Scientist: Here are the two sequences, each numbered straight along its chain, nanobody included.
Target, a ZAD domain-containing protein from Braconidae: MAMNNDDFSFSELCRLCSLKSNNQMQIFDKEGEQRQLLFKIRSCIPSVITKEDALPKNICQKCVYKLDMFYEFRVSCMTTETVLKNYSESLKHLAQSVNSQGVADR
Starting binder, a nanobody: QVKLEESGGGLVQAGGSLRLSCAASGSTFSIFMMGWFRQAPGKEREFVADIFARSGITYYADSVKGRFTIYRDNYKNTVYLQMNSLKPEDTAVYYCNARTWADLAEYWGQGTQVTVSS

Folding the sequences together gives this model.
Amino acid sequence: MAMNNDDFSFSELCRLCSLKSNNQMQIFDKEGEQRQLLFKIRSCIPSVITKEDALPKNICQKCVYKLDMFYEFRVSCMTTETVLKNYSESLKHLAQSVNSQGVADR
Amino acid sequence: QVKLEESGGGLVQAGGSLRLSCAASGSTFSIFMMGWFRQAPGKEREFVADIFARSGITYYADSVKGRFTIYRDNYKNTVYLQMNSLKPEDTAVYYCNARTWADLAEYWGQGTQVTVSS
């Protein structure tokens, strides 16, 4: 049985999905820092990644895309919370206005 | 419940530039990504560029990287594709695409023709 070099190369596996692929992005090099990979991971995934740990330090392109999608969803949820807080405040003001005028609250 | 309307296509000489626009209307709050695809006669529709609606992160097809720039104007719910250094192989119908959290559905515009003459 012939064995592939990739089968022995633990450090080349994707940190997020454990698969091998071409064109993986390094978390701690210039591109990974410019893409804010570590920041996005910390924001979206309860995982601690350091230069010194024993696990792979690269992420495949599909996982980079998924991480960007998770981050987008996180931002979307924060925006929604702001919208809902504003709506809740408007309802509070309406209830206060109705009560001040002696009109039954709906 | 998203409607997309493209504009800005036309005829241009090789080396020239065009800017495409895509205006989104309807339930735009749930849009998480907008982008552009293109289809030349007799070929499959291919990805050109996309942009995440909130974070602004962009992706490009290799064939257009460095020549095309996607960007958005959230005030107008409009996404633009600046196309520079146009080549005859860029000739295609360009379609705006939007994806939403609400149904994970894709919405498409009607398309706008871009023709690059040599």
Where on the target does the binder sit?

Colleague: Mainly on helical residues: the target's Tyr65, Asp68, Met69, Tyr71, Glu72, Phe73, Val75 and Ser76, with Arg35 nearby. That surface mixes aromatic and greasy side chains with charged ones. The binder's CDR2 does most of the work. Its Phe52 packs on Tyr65, Asp68, Met69 and Glu72, residues 53 to 55 hydrogen-bond to Glu72 through their backbone, and Tyr59 hydrogen-bonds to Arg35 and Asp68. Met33 in CDR1 packs on Tyr65, and Trp101 in CDR3 covers Met69, Glu72 and Phe73. Structures and outcomes here are all computed; none is a measurement.

Scientist: Start in CDR2. What does F52Y with S55P and Y59D do to affinity for the target?

Colleague: Reduces it, by a large predicted margin, so the parent stays. Phe52 and Tyr59 both pack on the target's Tyr65 and Asp68, and Ser55 hydrogen-bonds to Glu72 through side chain and backbone. The model can't place the three replacements reliably. One likely problem is Asp59, which swaps a ring for an acid close to the target's own Asp68, but the mutations aren't separated.

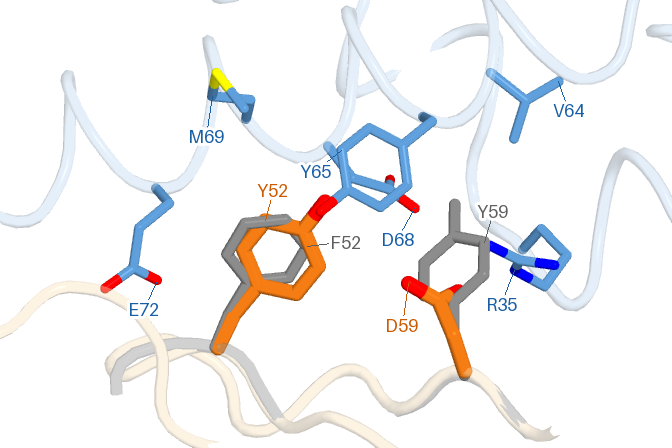
F52Y and Y59D, with the old side chains in gray, the new ones in orange and target residues including Arg35, Tyr65, Asp68, Met69 and Glu72 in blue, the variant laid onto the earlier design's pose. Each close-up shows one of several predicted models, with close polar atoms joined by dashes; the text follows the consensus of the predictions, so the two can differ.

Scientist: Same parent, now F29W in CDR1 plus Y59W in CDR2: keep or toss, binding-wise?

Colleague: Toss; predicted binding falls sharply. Phe29 only grazes the target's Thr79 and Thr80, so there is little there to lose. Tyr59 has more at stake, with its hydrogen bonds to Arg35 and Asp68. Tryptophan keeps an aromatic ring but has no hydroxyl and is bulkier, which may be why it doesn't substitute. Neither new residue gets a dependable position.

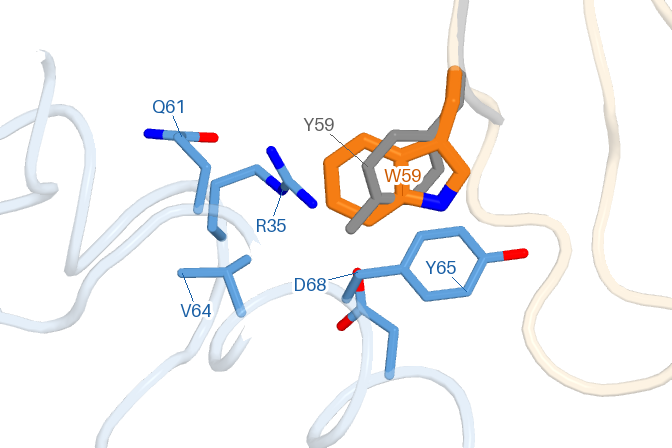
Y59W near the target's Arg35, Tyr65 and Asp68, with the variant laid onto the earlier design's pose.

Scientist: Tell me if F52A with R54D, both in CDR2, compromises binding.

Colleague: Yes, binding is badly compromised in the prediction, and the parent stays. Phe52 packs on four target residues, and Arg54 packs on Glu72, Val75 and Ser76 besides its backbone hydrogen bond to Glu72. Alanine removes nearly all the bulk at 52, while Asp54 puts a negative charge near the target's negative Glu72. Either could plausibly hurt; the pose is too uncertain to say which matters more.

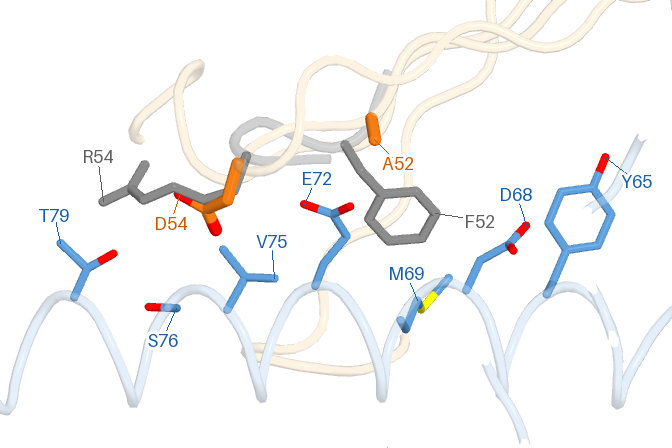
F52A and R54D, with target residues including Tyr65, Met69, Glu72, Val75 and Ser76.

Scientist: Is binding impaired by S55N and Y59D together?

Colleague: Yes, heavily impaired, by prediction. Ser55 is a small residue bonded to the target's Glu72, and Tyr59 is the ring bonded to Arg35 and Asp68. Asp59 again loses that ring and adds an acid near Asp68, a reasonable suspect. Asn55 is still polar but larger, and its share of the damage can't be isolated. No trustworthy contacts come back for either.

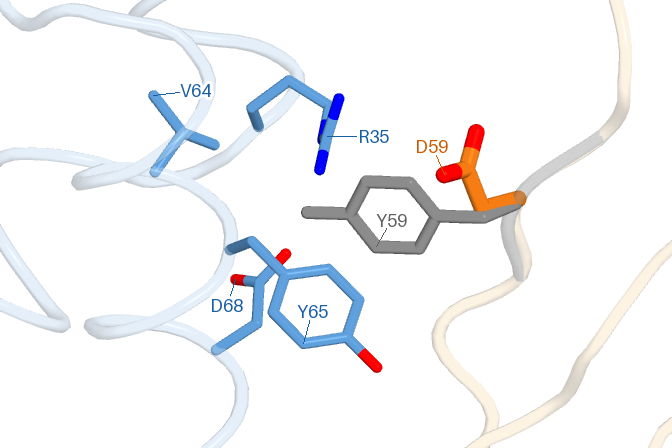
Y59D near the target's Arg35, Tyr65 and Asp68, with the variant laid onto the earlier design's pose.

Scientist: How should the F29M and R54P variant be ranked against the parent in binding the target?

Colleague: About level with it, as predicted, so the parent isn't replaced. Pro54 still packs on the target's Glu72, Val75 and Ser76 but loses the backbone hydrogen bond to Glu72. Met29 makes no lasting contact. The pose shifts: Phe52 comes off Tyr65 and Met69, and Ala53 loses its backbone bond to Glu72, while Phe32 packs on Tyr65 and Glu72 and Asp50 forms a salt bridge with Arg35. Those gains probably offset the losses.

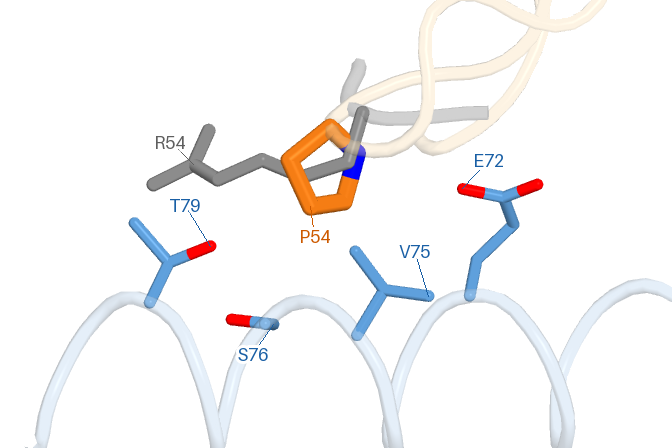
R54P beside the target's Glu72, Val75, Ser76 and Thr79.

Scientist: What does I57P with Y59A, again in CDR2, do to affinity?

Colleague: Reduces it, and the predicted drop is large. Ile57 packs on the target's Asp68, and Tyr59 is the ring that also bonds to Arg35. Alanine at 59 gives up both ring and hydroxyl, a likely cause of harm. Pro57 could add to it, but the two aren't tested apart, and neither settles into a clear position.

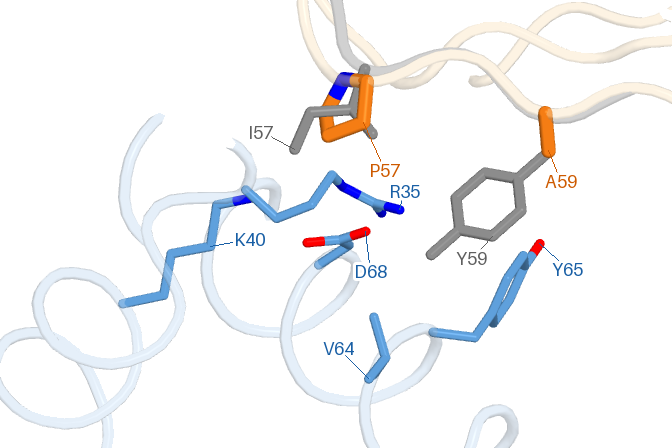
I57P and Y59A near the target's Arg35, Lys40, Tyr65 and Asp68, with the variant laid onto the earlier design's pose.

Scientist: F52V and Y59W on that same parent: keep or toss?

Colleague: Toss; binding is predicted to be far worse. Valine is greasy like phenylalanine but much smaller, so it probably covers less of the target's Tyr65, Asp68, Met69 and Glu72. Trp59 again lacks the hydroxyl that Tyr59 uses. The model offers no firm pose for either, so the blame stays shared.

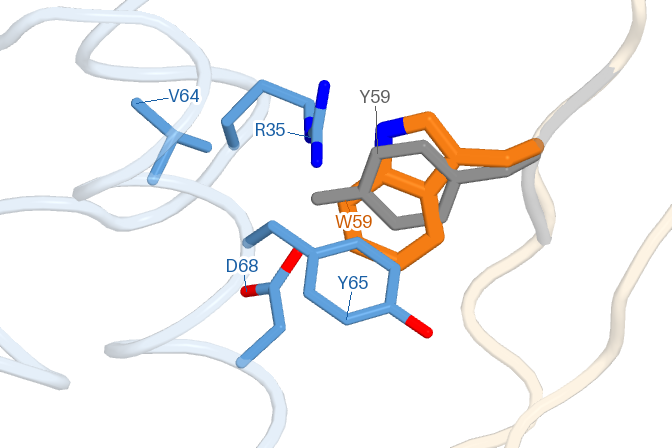
Y59W near the target's Arg35, Tyr65 and Asp68, with the variant laid onto the earlier design's pose.

Scientist: Tell me if F29S and M33I in CDR1, with W101F in CDR3, compromise binding.

Colleague: Yes, severely, according to the prediction. Met33 packs on the target's Tyr65, and Trp101 on Met69, Glu72 and Phe73; Phe29 is peripheral. Phe101 is smaller than tryptophan, though still aromatic. With three mutations at once and no reliable placement for any, the contacts don't show which one does the damage.

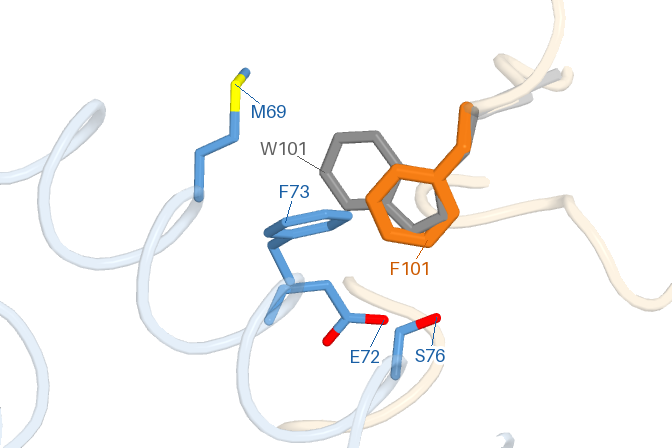
W101F near the target's Met69, Glu72, Phe73 and Ser76, with the variant laid onto the earlier design's pose.

Scientist: Is binding impaired by D50N and I57E in CDR2?

Colleague: Yes, it's predicted to be plainly worse, and the parent stays. Asp50 only brushes the target's Tyr65 here, whereas Ile57 packs on Asp68. Glu57 would bring a negative charge towards that negative residue, so repulsion is a fair inference. Asn50 gives up a charge too, and the uncertain pose doesn't separate the effects.

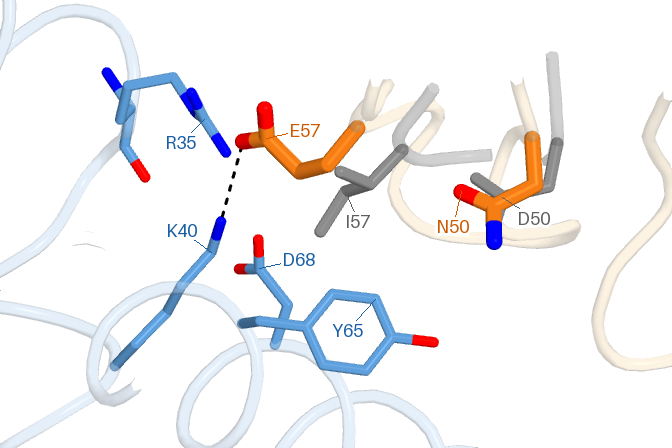
D50N and I57E, with the target's Arg35, Lys40, Tyr65 and Asp68.

Scientist: How should A53R in CDR2, with L104G and A105E in CDR3, be ranked against the parent?

Colleague: Above it: predicted binding improves, and all three mutations carry forward. The contacts explain this only partly. Arg53 loses the backbone hydrogen bond to the target's Glu72 and just grazes that residue, though opposite charges may help. Positions 104 and 105 have no steady contact before or after. Trp101, itself unchanged, now packs on Ser76 as well.

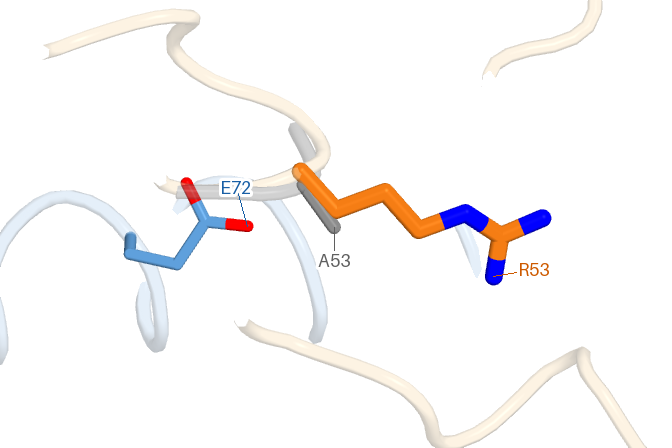
A53R beside the target's Glu72.

Scientist: On this new parent, what do Y59I and W101I do to affinity?

Colleague: They leave it about where it is, by prediction, so neither is adopted. The binder docks differently, though. Tyr59 had packed on the target's Tyr65, bonding to its backbone and to Asp68; Ile59 packs on Tyr71 instead. Trp101 had covered Met69, Glu72, Phe73 and Ser76; Ile101 packs on Tyr65. New greasy contacts may make up for what is lost, but this says little about either swap in the original pose.

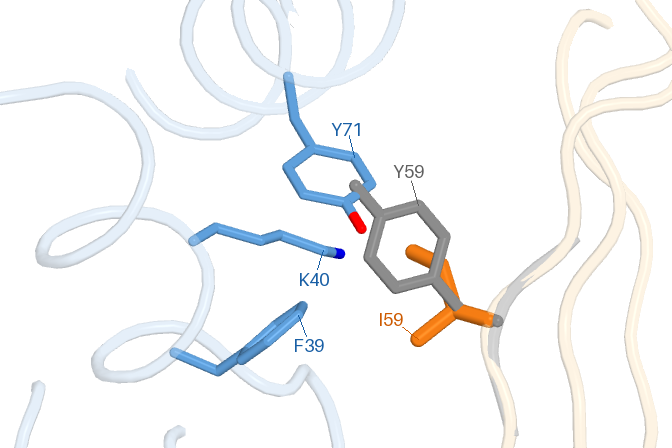
Y59I with the target's Phe39, Lys40 and Tyr71, the old binder laid onto the new pose.

Scientist: R53F and W101F: keep or toss?

Colleague: Keep; binding is predicted to improve, and both go into the parent. Phe53 regains the backbone hydrogen bond to the target's Glu72. Phe101 gives up Ser76 but still packs on Met69, Glu72 and Phe73. The pose shifts, so Phe29, Met33 and Phe52 lose some packing while Phe32 gains Tyr65, Asp68 and Glu72. That extra aromatic contact may be part of the gain, which belongs to the pair. W101F also appeared in a losing trio, so its surroundings seem to matter.

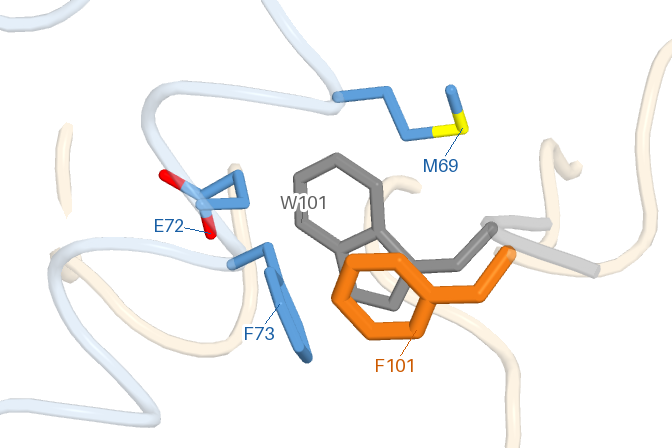
W101F with the target's Met69, Glu72 and Phe73, the old binder laid onto the new pose.

Scientist: Tell me if F32I in CDR1 with Y59W compromises binding.

Colleague: Yes, badly, in the prediction. In this parent Phe32 packs on the target's Tyr65, Asp68, Met69 and Glu72. Tyr59 now packs on Gln34, Arg35 and Gln36, and its side chain hydrogen-bonds to the Arg35 backbone, Gln36 and Lys40. Isoleucine lacks the ring and tryptophan the hydroxyl, so both probably cost something. Neither is placed with any certainty.

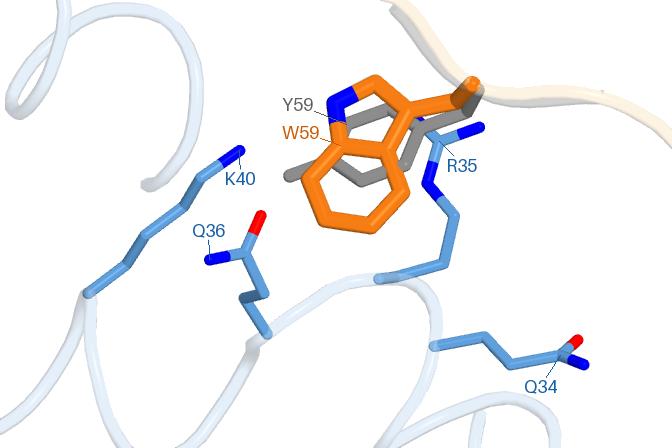
Y59W near the target's Gln34, Arg35, Gln36 and Lys40, with the variant laid onto the earlier design's pose.

Scientist: Is binding impaired by D50W and F101M?

Colleague: Yes, predicted binding is far worse. Asp50 holds a salt bridge to the target's Arg35; Trp50 has no charge to keep it and only skims Tyr65. Met101 drops Met69, Glu72 and Phe73 for a faint touch on Ser76. The pose shifts, and although Phe32 gains Phe73 and Phe52 gains Tyr65 and Met69, that evidently doesn't compensate. Losing the salt bridge is a likely contributor, but not a proven sole cause.

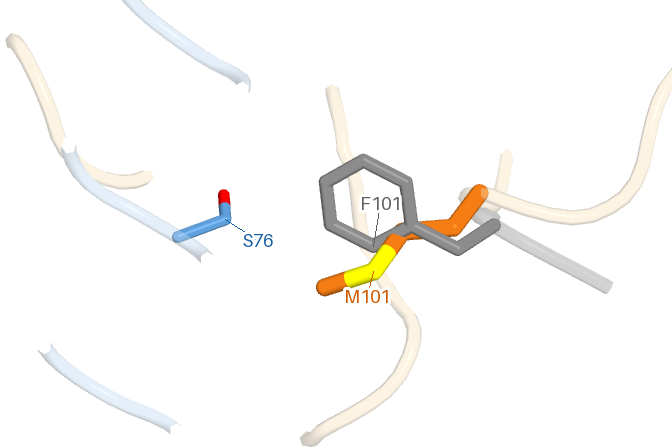
F101M near the target's Ser76, the old binder laid onto the new pose.

Scientist: How should R54W in CDR2 with E106D in CDR3 be ranked against the parent?

Colleague: Above it, with a plain predicted gain, and both mutations carry forward. Trp54 keeps the backbone hydrogen bond to the target's Glu72 and the packing on Glu72, Val75 and Ser76. It loses Arg54's hydrogen bond to Ser76 but adds packing on Thr79, so a broad aromatic surface probably suits this patch. Asp106 just reaches Tyr65, where Glu106 had no steady contact; its share is unclear.

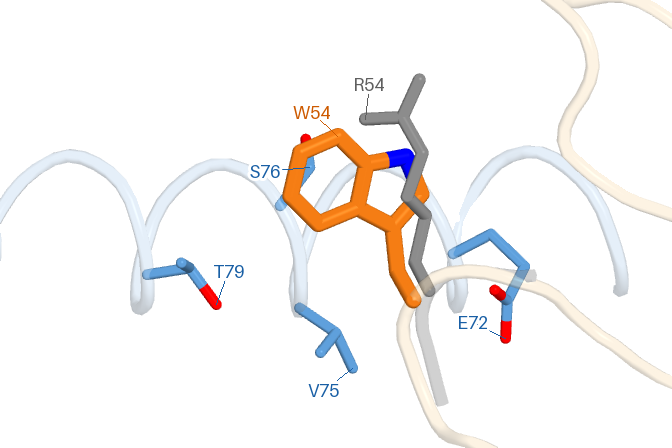
R54W beside the target's Glu72, Val75, Ser76 and Thr79.

Scientist: With those in place, what do F32L, Y59N and G104P do to affinity?

Colleague: They reduce it, and the predicted loss is large. Leu32 is greasy but has no ring to lay against the target's Tyr65, Asp68, Met69 and Glu72. Asn59 is polar but lacks tyrosine's ring and reach. Gly104 barely meets Tyr65, so proline's effect there is hard to judge. No confident placement emerges, and the three can't be told apart.

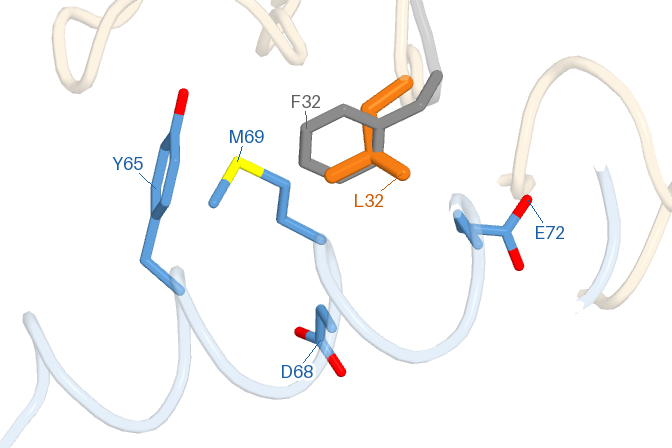
F32L near the target's Tyr65, Asp68, Met69 and Glu72, with the variant laid onto the earlier design's pose.

Scientist: F52L and S55K: keep or toss?

Colleague: Toss; binding is predicted to be much worse. Phe52 packs on the target's Asp68 and Glu72, and Ser55 bonds to Glu72 through both side chain and backbone. Lysine's positive charge might seem welcome near Glu72, so its much greater size is the likelier problem. Leu52 also loses the ring. The model can't settle either residue, so the split is unknown.

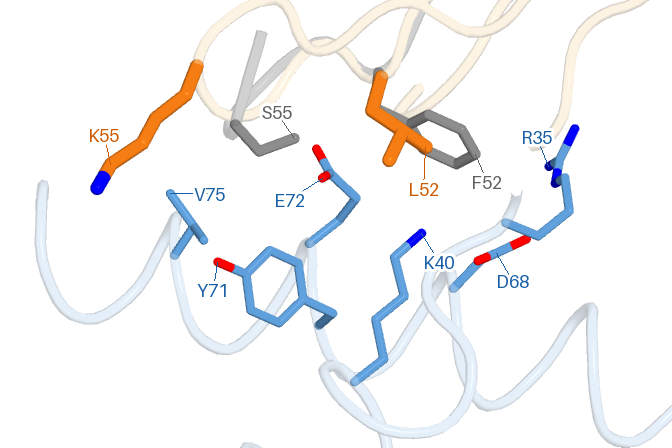
F52L and S55K, with target residues including Asp68, Tyr71, Glu72 and Val75, the variant laid onto the earlier design's pose.

Scientist: Tell me if D50E with S55N compromises binding.

Colleague: Yes, strongly, by prediction. Both swaps look conservative: Glu50 keeps the charge that pairs with the target's Arg35, and Asn55 stays polar near Glu72. Each is larger than what it replaces, so a tight fit at one or both positions is a reasonable inference. The pose is too unsure to confirm it.

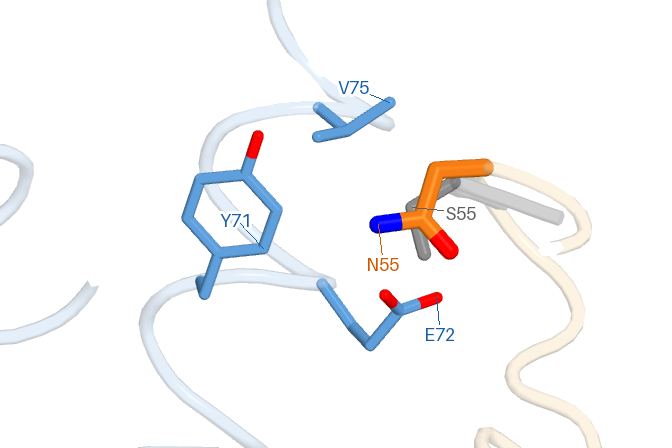
S55N near the target's Tyr71, Glu72 and Val75, with the variant laid onto the earlier design's pose.

Scientist: Is binding impaired by F53K and F101Y?

Colleague: No, it's predicted to be preserved, at about the parent's level, so the parent stands. Lys53 keeps the backbone hydrogen bond to the target's Glu72, which probably explains why the side chain can change there. Tyr101 still packs on Met69 and Phe73 but no longer on Glu72.

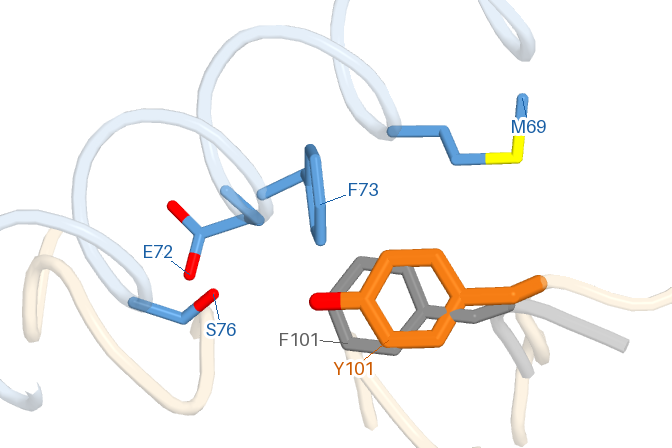
F101Y near the target's Met69, Glu72, Phe73 and Ser76.

Scientist: Which design ends up best, then?

Colleague: The one that gained R54W and E106D. Against the start it carries A53F, R54W, W101F, L104G, A105E and E106D, and it is predicted to bind far better, with moderate confidence in the interface.
Best design: QVKLEESGGGLVQAGGSLRLSCAASGSTFSIFMMGWFRQAPGKEREFVADIFFWSGITYYADSVKGRFTIYRDNYKNTVYLQMNSLKPEDTAVYYCNARTFADGEDYWGQGTQVTVSS

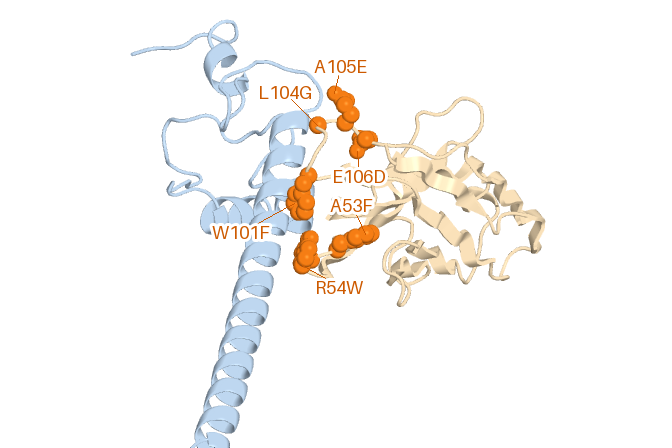
The whole final complex, with the target in pale blue, the binder in pale orange and the side chains that differ from the start as orange spheres.

Scientist: So what does this target want from a binder?

Colleague: The predictions favor aromatic side chains over the strip from Tyr65 to Thr79. Phe32 and Phe52 each lose out to every replacement tried, always alongside other mutations. At 54, tryptophan looks best, proline is tolerated, and aspartate sits in a failed pair. At 101, phenylalanine serves well in the final setting and tyrosine roughly matches it, while methionine falls in a losing pair.

Around Glu72, they favor a small serine at 55; proline, asparagine and lysine all appear in failures. Position 53 is more forgiving, since its main contact is through the backbone.

Towards Arg35, they favor aspartate at 50, for its salt bridge, and tyrosine at 59, for its ring and hydroxyl together. Isoleucine at 59 held level only with W101I and a different docking. The final model also has Asp62 paired with the target's Lys30, a contact worth keeping though never varied.

What to avoid, on this evidence, is new acids facing Asp68 or Glu72, shrunken side chains at 32 and 52, and bulk at 55. Most mutations came in groups, so these are leanings to test one at a time.